A tryptophan at the very end of the target chain marks the binding site on this bacterial MIP18 family-like domain-containing protein. The site consists mostly of loops, which mix nonpolar side chains with charged ones, and the binder is a 66-residue miniprotein with three helices. All structures and outcomes here are computed predictions about the interface, not measurements.

Target sequence: MTDQTATSPDTGAHAAPPPAAPEAPAFDPMARAKELAILDALRTVVDPEIGMNVVELALIKQIITGPDQTEVKMILTTPFCPYAGSMIQQIKEATEEVVGHDVKVTLLAERWDPRDAGLMW

Starting binder: NLWRRMMELLDEYLADPSKRKEFYDFMEDMYEKIKEKARQGDKNAEIYKRIMIKFIAEYYIYRRLR

The predicted pose of the binder on its target:
Amino acid sequence: MTDQTATSPDTGAHAAPPPAAPEAPAFDPMARAKELAILDALRTVVDPEIGMNVVELALIKQIITGPDQTEVKMILTTPFCPYAGSMIQQIKEATEEVVGHDVKVTLLAERWDPRDAGLMW
Amino acid sequence: NLWRRMMELLDEYLADPSKRKEFYDFMEDMYEKIKEKARQGDKNAEIYKRIMIKFIAEYYIYRRLR
């Protein structure tokens, strides 16, 4: 009786059941491992004027991983920064070292909030 | 949030150049307060001071180009 409940009608409906929907999108452990490795590598990218890395400063807003493309979405602490290109290039290179393919870095217009970095101003 | 307030004043100045003094006075006052806290040994004030120095330097570069 109980063994039949475990194998009952779901096996006939789909090739595989979807993951449980309410708590999270589809879990992909390889994608999450890659995201964590990228974040760890990005801790080596430091704002030399502040002395904190880009992860500590909460400048990394989203990492999107794909099989042959990765995108890092970021912001800057200051709106006037003339050296944004240098930081973008460092983030690109550190991420490419992890993933082994070309990386797109996108600068968002969102304003930095120091509270996201634990700076209570 | 003093940083957020300074950014609001900056946005007002960038939209209306006649508001430069209000923005500048706030920025200078904020920097002086941060320097005083750093002298008193506030651990985070050294980090805030570096951020303000960076912002102020970049502001003056911006002004010279405009």

Each trial is compared with the baseline, the best design up to that point.

## Trial 1

Asn1→Tyr and Trp3→Thr alter the binder's N-terminus. Asn1 only grazes the target, while Trp3 rests against target Thr78, Trp112, Pro114 and Trp121. The variant is expected to be a weaker binder and is dropped. It has no reliable modelled position; losing the large indole ring is a plausible cause, although Tyr1 may contribute.

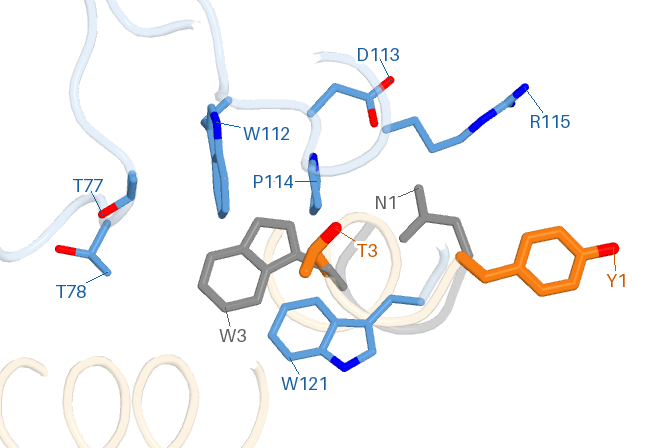
Asn1→Tyr and Trp3→Thr overlaid on the baseline pose near target Trp112, Pro114 and Trp121, with old side chains gray, new ones orange and target residues blue. The close-ups each come from a single predicted structure, whose polar contacts are dashed; the description keeps to bonds found in a majority of the models.

## Trial 2

Ile47→Arg and Lys54→Glu fall in helix 3, where Ile47 touches target Met52 and Leu119, and Lys54 forms salt bridges with target Asp47 and Glu49. A far weaker binder is expected, so the baseline stands. No dependable pose emerges. Glu54 probably repels the acidic pair, and Arg47 may suit its nonpolar surroundings poorly.

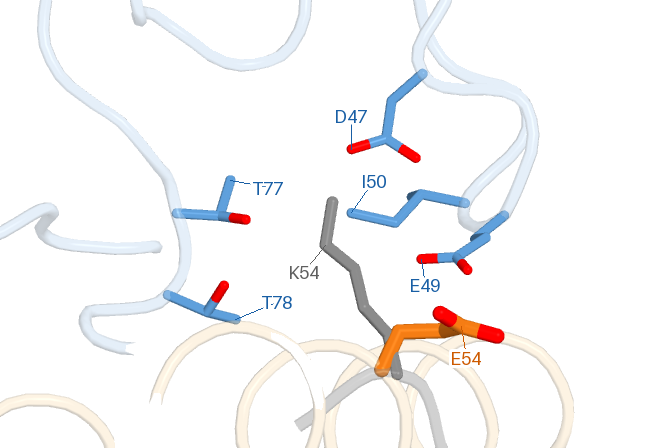
Lys54→Glu overlaid on the baseline pose, beside target Asp47 and Glu49.

## Trial 3

Arg4→Asp reverses a helix 1 charge paired with target Asp113, and Met30→Leu changes a helix 2 contact with target Trp121. Predicted binding is about the same, and neither is kept. Asp4 pairs with target Arg115, and Leu30 still meets Trp121. One salt bridge seemingly substitutes for another, while contacts elsewhere are both gained and lost.

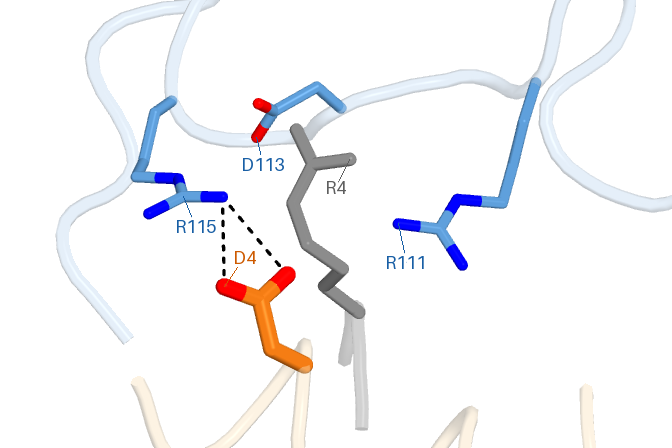
Arg4→Asp with target Arg111, Asp113 and Arg115.

## Trial 4

Arg4→Asp, again replacing the partner of target Asp113, now accompanies Ala57→Arg, at a helix 3 position without steady target contact. This design is expected to be a stronger binder and becomes the baseline. Asp4 bridges to target Arg115, and Arg57 reaches target Glu49. Comparison with trial 3 suggests that the added bridge helps, though Arg57 is not tested alone.

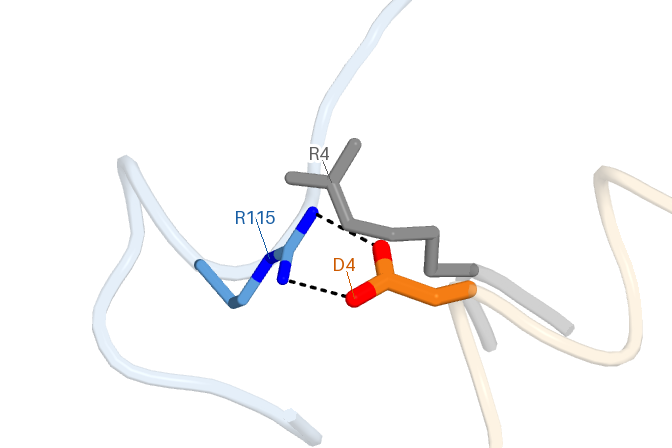
Arg4→Asp beside target Arg115, with the old binder overlaid on the new pose.

## Trial 5

Asp4→Arg reverts the partner of target Arg115, while Lys54→Ala trims a side chain that bridges target Asp47 and Glu49 and hydrogen-bonds to Thr77. The prediction is a weaker binder with an uncertain pose, and it is discarded. Alanine cannot pair with the acids, a likely cost that cannot be separated from the reversion.

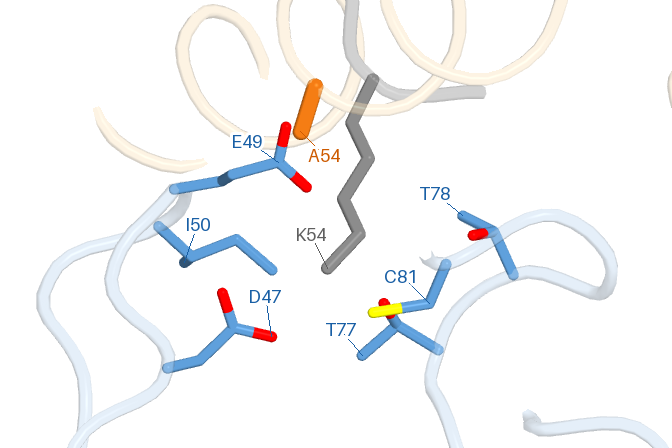
Lys54→Ala with target Asp47, Glu49 and Thr77.

## Trial 6

Met7→Trp and Glu58→Tyr introduce aromatic rings. Met7 touches target Arg111, and Glu58 hydrogen-bonds to target Thr78 and the backbone of Phe80 and Cys81. The variant is expected to be a comparable binder, leaving the baseline in place. Trp7 extends to target Pro79 and Phe80, while Tyr58 hydrogen-bonds to target Glu49 and reaches Tyr83. The extra packing may merely offset the lost hydrogen bonds.

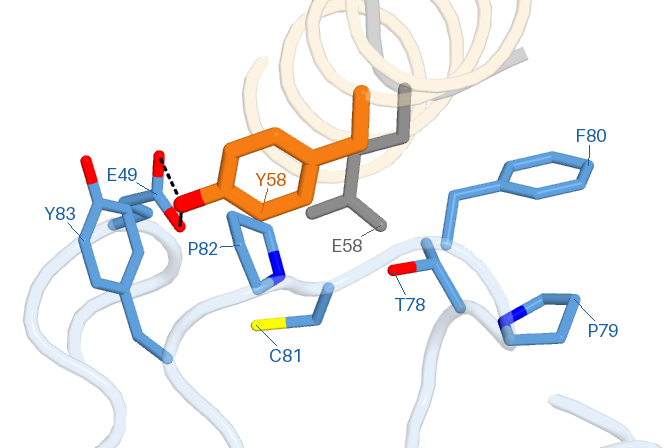
Glu58→Tyr with target Glu49, Phe80 and Tyr83.

## Trial 7

Asp11→Gln neutralizes the helix 1 partner of target Arg111, and Ile51→Phe enlarges a helix 3 residue lying against target Ile50 and Trp112. The pair is expected to give a much weaker binder and is set aside. The binder cannot be placed confidently; a lost salt bridge, crowding by the ring, or both could be responsible.

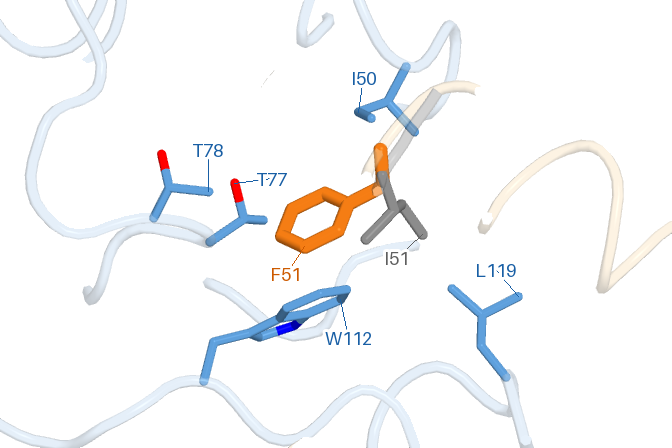
Ile51→Phe among target Ile50, Thr78 and Trp112.

## Trial 8

Trp3→Val shrinks the side chain on target Trp112 and Pro114, while Ile47→Trp enlarges the one on target Met52 and Leu119. A weaker binder is expected, and neither is retained. The pose is unresolved. As in trial 1, a small residue may cover too little at position 3, though bulk at 47 could also matter.

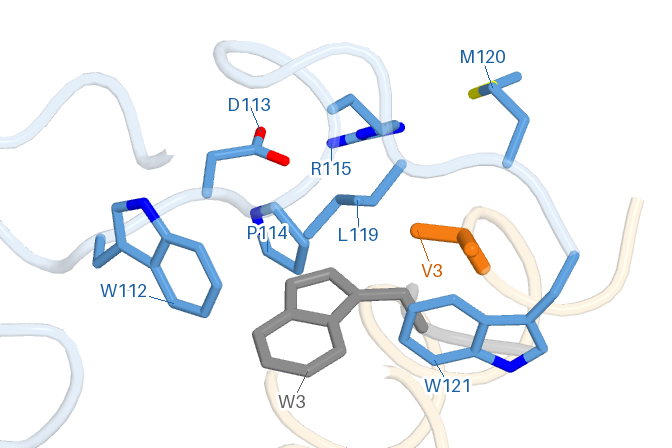
Trp3→Val with target Trp112, Pro114 and Trp121.

## Trial 9

Asp4→Gly and Ile51→Gly remove the side chains that meet target Arg115 and target Ile50 and Trp112, respectively. The result is expected to be a far weaker binder, so the baseline holds. No trustworthy pose is available, but glycine presumably forfeits both the salt bridge and the packing, and it tends to loosen helices.

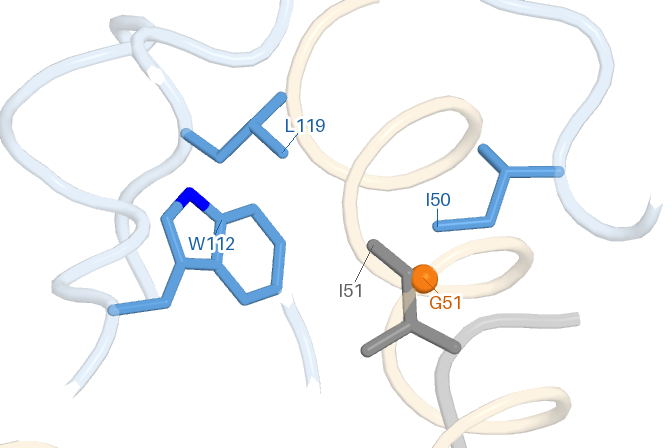
Ile51→Gly with target Ile50, Trp112 and Leu119.

## Trial 10

Glu58→Met replaces the hydrogen-bond partner of target Thr78, and Tyr62→Trp enlarges a helix 3 ring resting on target Phe80. Expected binding is essentially unchanged, and the pair is not adopted. Met58 lies against target Thr78, Pro79 and Phe80, and Trp62 stays on Phe80. Nonpolar contact may compensate for hydrogen bonding along this loop.

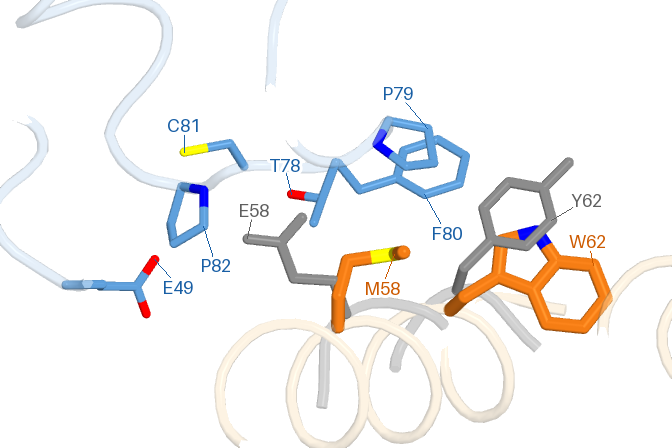
Glu58→Met and Tyr62→Trp with target Thr78, Pro79 and Phe80.

## Trial 11

Tyr31→Leu in helix 2 and Ile61→Glu in helix 3 change residues with no steady target contact. The variant is expected to be a stronger binder, and both carry forward. Neither new residue engages the target, but binder Leu10 and Phe55 gain contact with target Phe80 as some other contacts lapse. The helices may settle differently; direct contacts do not explain the gain.

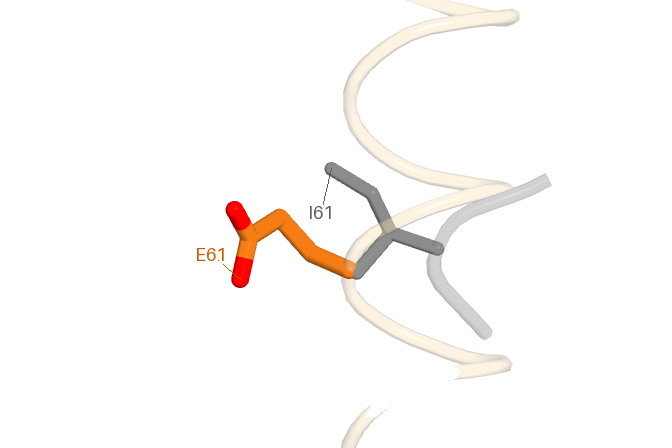
Ile61→Glu, with no target residue near enough to draw.

## Trial 12

Asp4→Glu lengthens the partner of target Arg115. Tyr48→Phe takes the hydroxyl from a helix 3 residue that hydrogen-bonds to the target Met120 backbone and touches Leu119 and Trp121. A much weaker binder is predicted, and both are dropped. Without a reliable pose the cause is unclear: the longer acid may fit poorly, or a ring lacking its hydroxyl may sit unfavorably beside the backbone.

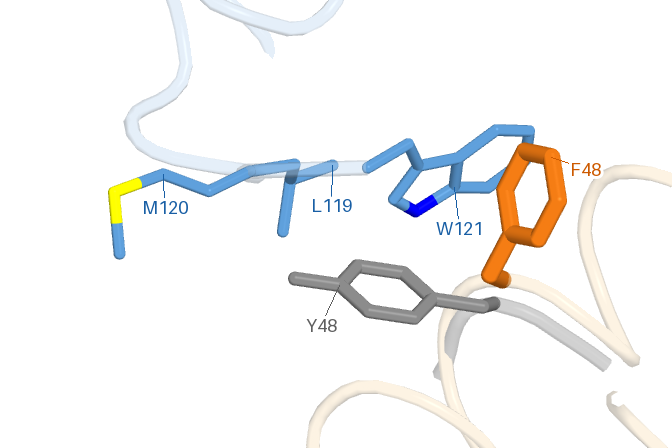
Tyr48→Phe overlaid on the baseline pose, near target Leu119, Met120 and Trp121.

## Trial 13

Tyr24→Glu alters a helix 2 position with no lasting target contact. Glu58→Asp shortens an acid that hydrogen-bonds to target Thr78 close to the like-charged Glu49. Together they are expected to make a stronger binder, the new baseline. Asp58 keeps the hydrogen bond, Glu24 stays off the interface, and binder Met7 regains target Arg111. The shorter acid may ease repulsion, though neither replacement is isolated.

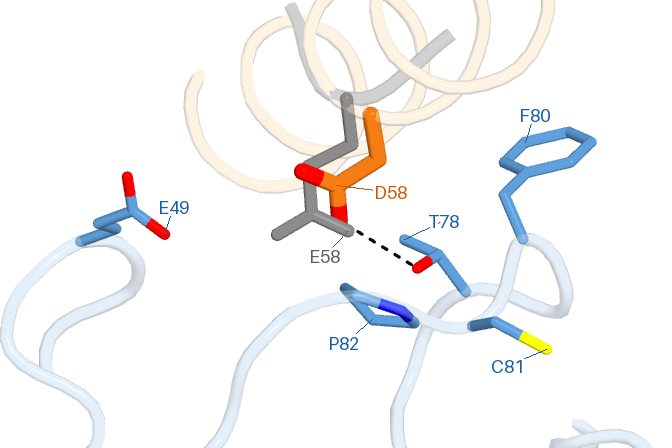
Glu58→Asp with target Glu49, Thr78 and Phe80.

## Trial 14

Tyr48→Gly removes the side chain contacting target Leu119, Met120 and Trp121, and Arg57→Lys swaps the base paired with target Glu49. This variant is expected to be a stronger binder and takes over as baseline. Gly48 only brushes Trp121, Lys57 preserves the salt bridge, and binder Ile47 regains target Leu119. The contacts do not readily explain the improvement, but the tyrosine appears dispensable here.

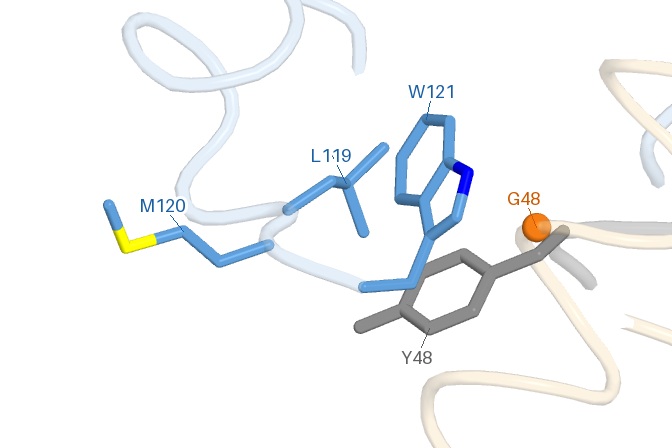
Tyr48→Gly with target Leu119, Met120 and Trp121.

## Trial 15

Asp4→Glu, opposite target Arg115, is combined with Lys54→His, opposite target Asp47, Glu49 and Ile50. The expectation is a weaker binder, and the baseline is retained. Glu4 keeps its salt bridge, whereas His54 merely touches Glu49. Shorter and mostly uncharged, histidine probably cannot stand in for lysine, although Glu4 may share the cost.

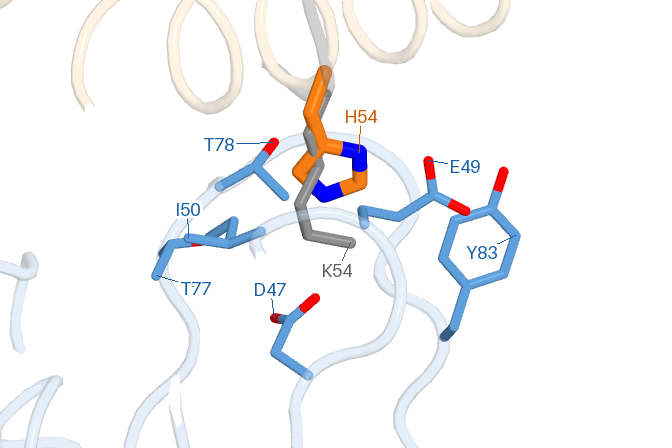
Lys54→His with target Asp47, Glu49 and Ile50.

## Trial 16

Asp4→Glu again extends the partner of target Arg115, this time with Tyr59→Ile, at a helix 3 contact with target Phe80. The design is expected to be a far weaker binder and is not kept. Glu4 hardly reaches Arg115. Ile59 still touches Phe80, which gains binder Leu14 but loses binder Phe55. A lost bridge and disturbed aromatic packing may both contribute.

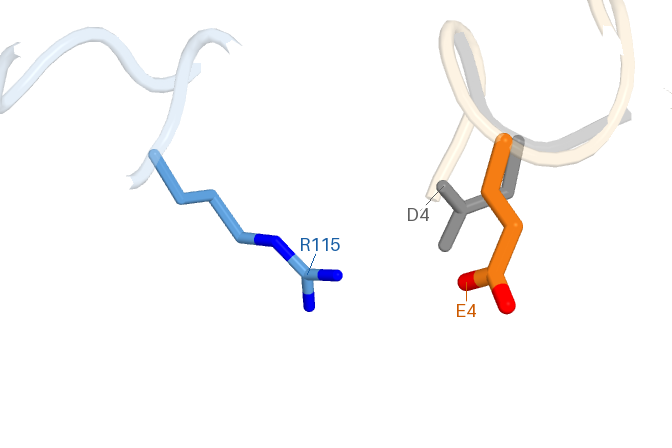
Asp4→Glu beside target Arg115.

## The resulting design

The overall best design comes from trial 14 and is expected to be a far stronger binder than the start, with a confidently predicted interface. It carries Arg4→Asp, Tyr24→Glu, Tyr31→Leu, Tyr48→Gly, Ala57→Lys, Glu58→Asp and Ile61→Glu.

Final sequence: NLWDRMMELLDEYLADPSKRKEFEDFMEDMLEKIKEKARQGDKNAEIGKRIMIKFIKDYYEYRRLR

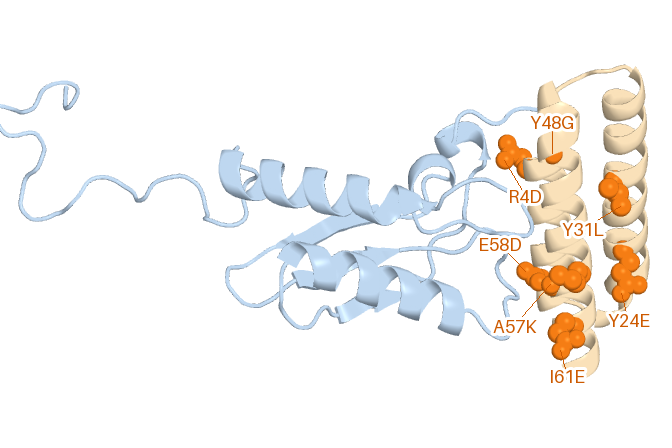
The final complex, with the target pale blue, the binder pale orange and side chains that differ from the start as orange spheres.

The predictions favor a nonpolar binder face: a large ring at position 3 against target Trp112, Pro114 and Trp121, isoleucine at 47 and 51 against target Met52, Leu119, Ile50 and Trp112, and aliphatic residues at 30 and 34 on Trp121. Binder Leu10, Phe55, Tyr59 and Tyr62 gather around target Phe80.

They also favor matched charges, with Lys54 and a base at 57 facing the target's Asp47–Glu49 loop, and aspartates at 4 and 11 facing target Arg115 and Arg111. Position 58 tolerates varied side chains, with aspartate bonding to target Thr78 in the best design, and position 48 needs no ring.

Because replacements come in pairs, individual warnings remain inferences. Weaker predicted binding accompanies every variant that replaces Lys54, shrinks Trp3, changes Ile47 or Ile51, or lengthens Asp4 to glutamate, making these the changes to avoid.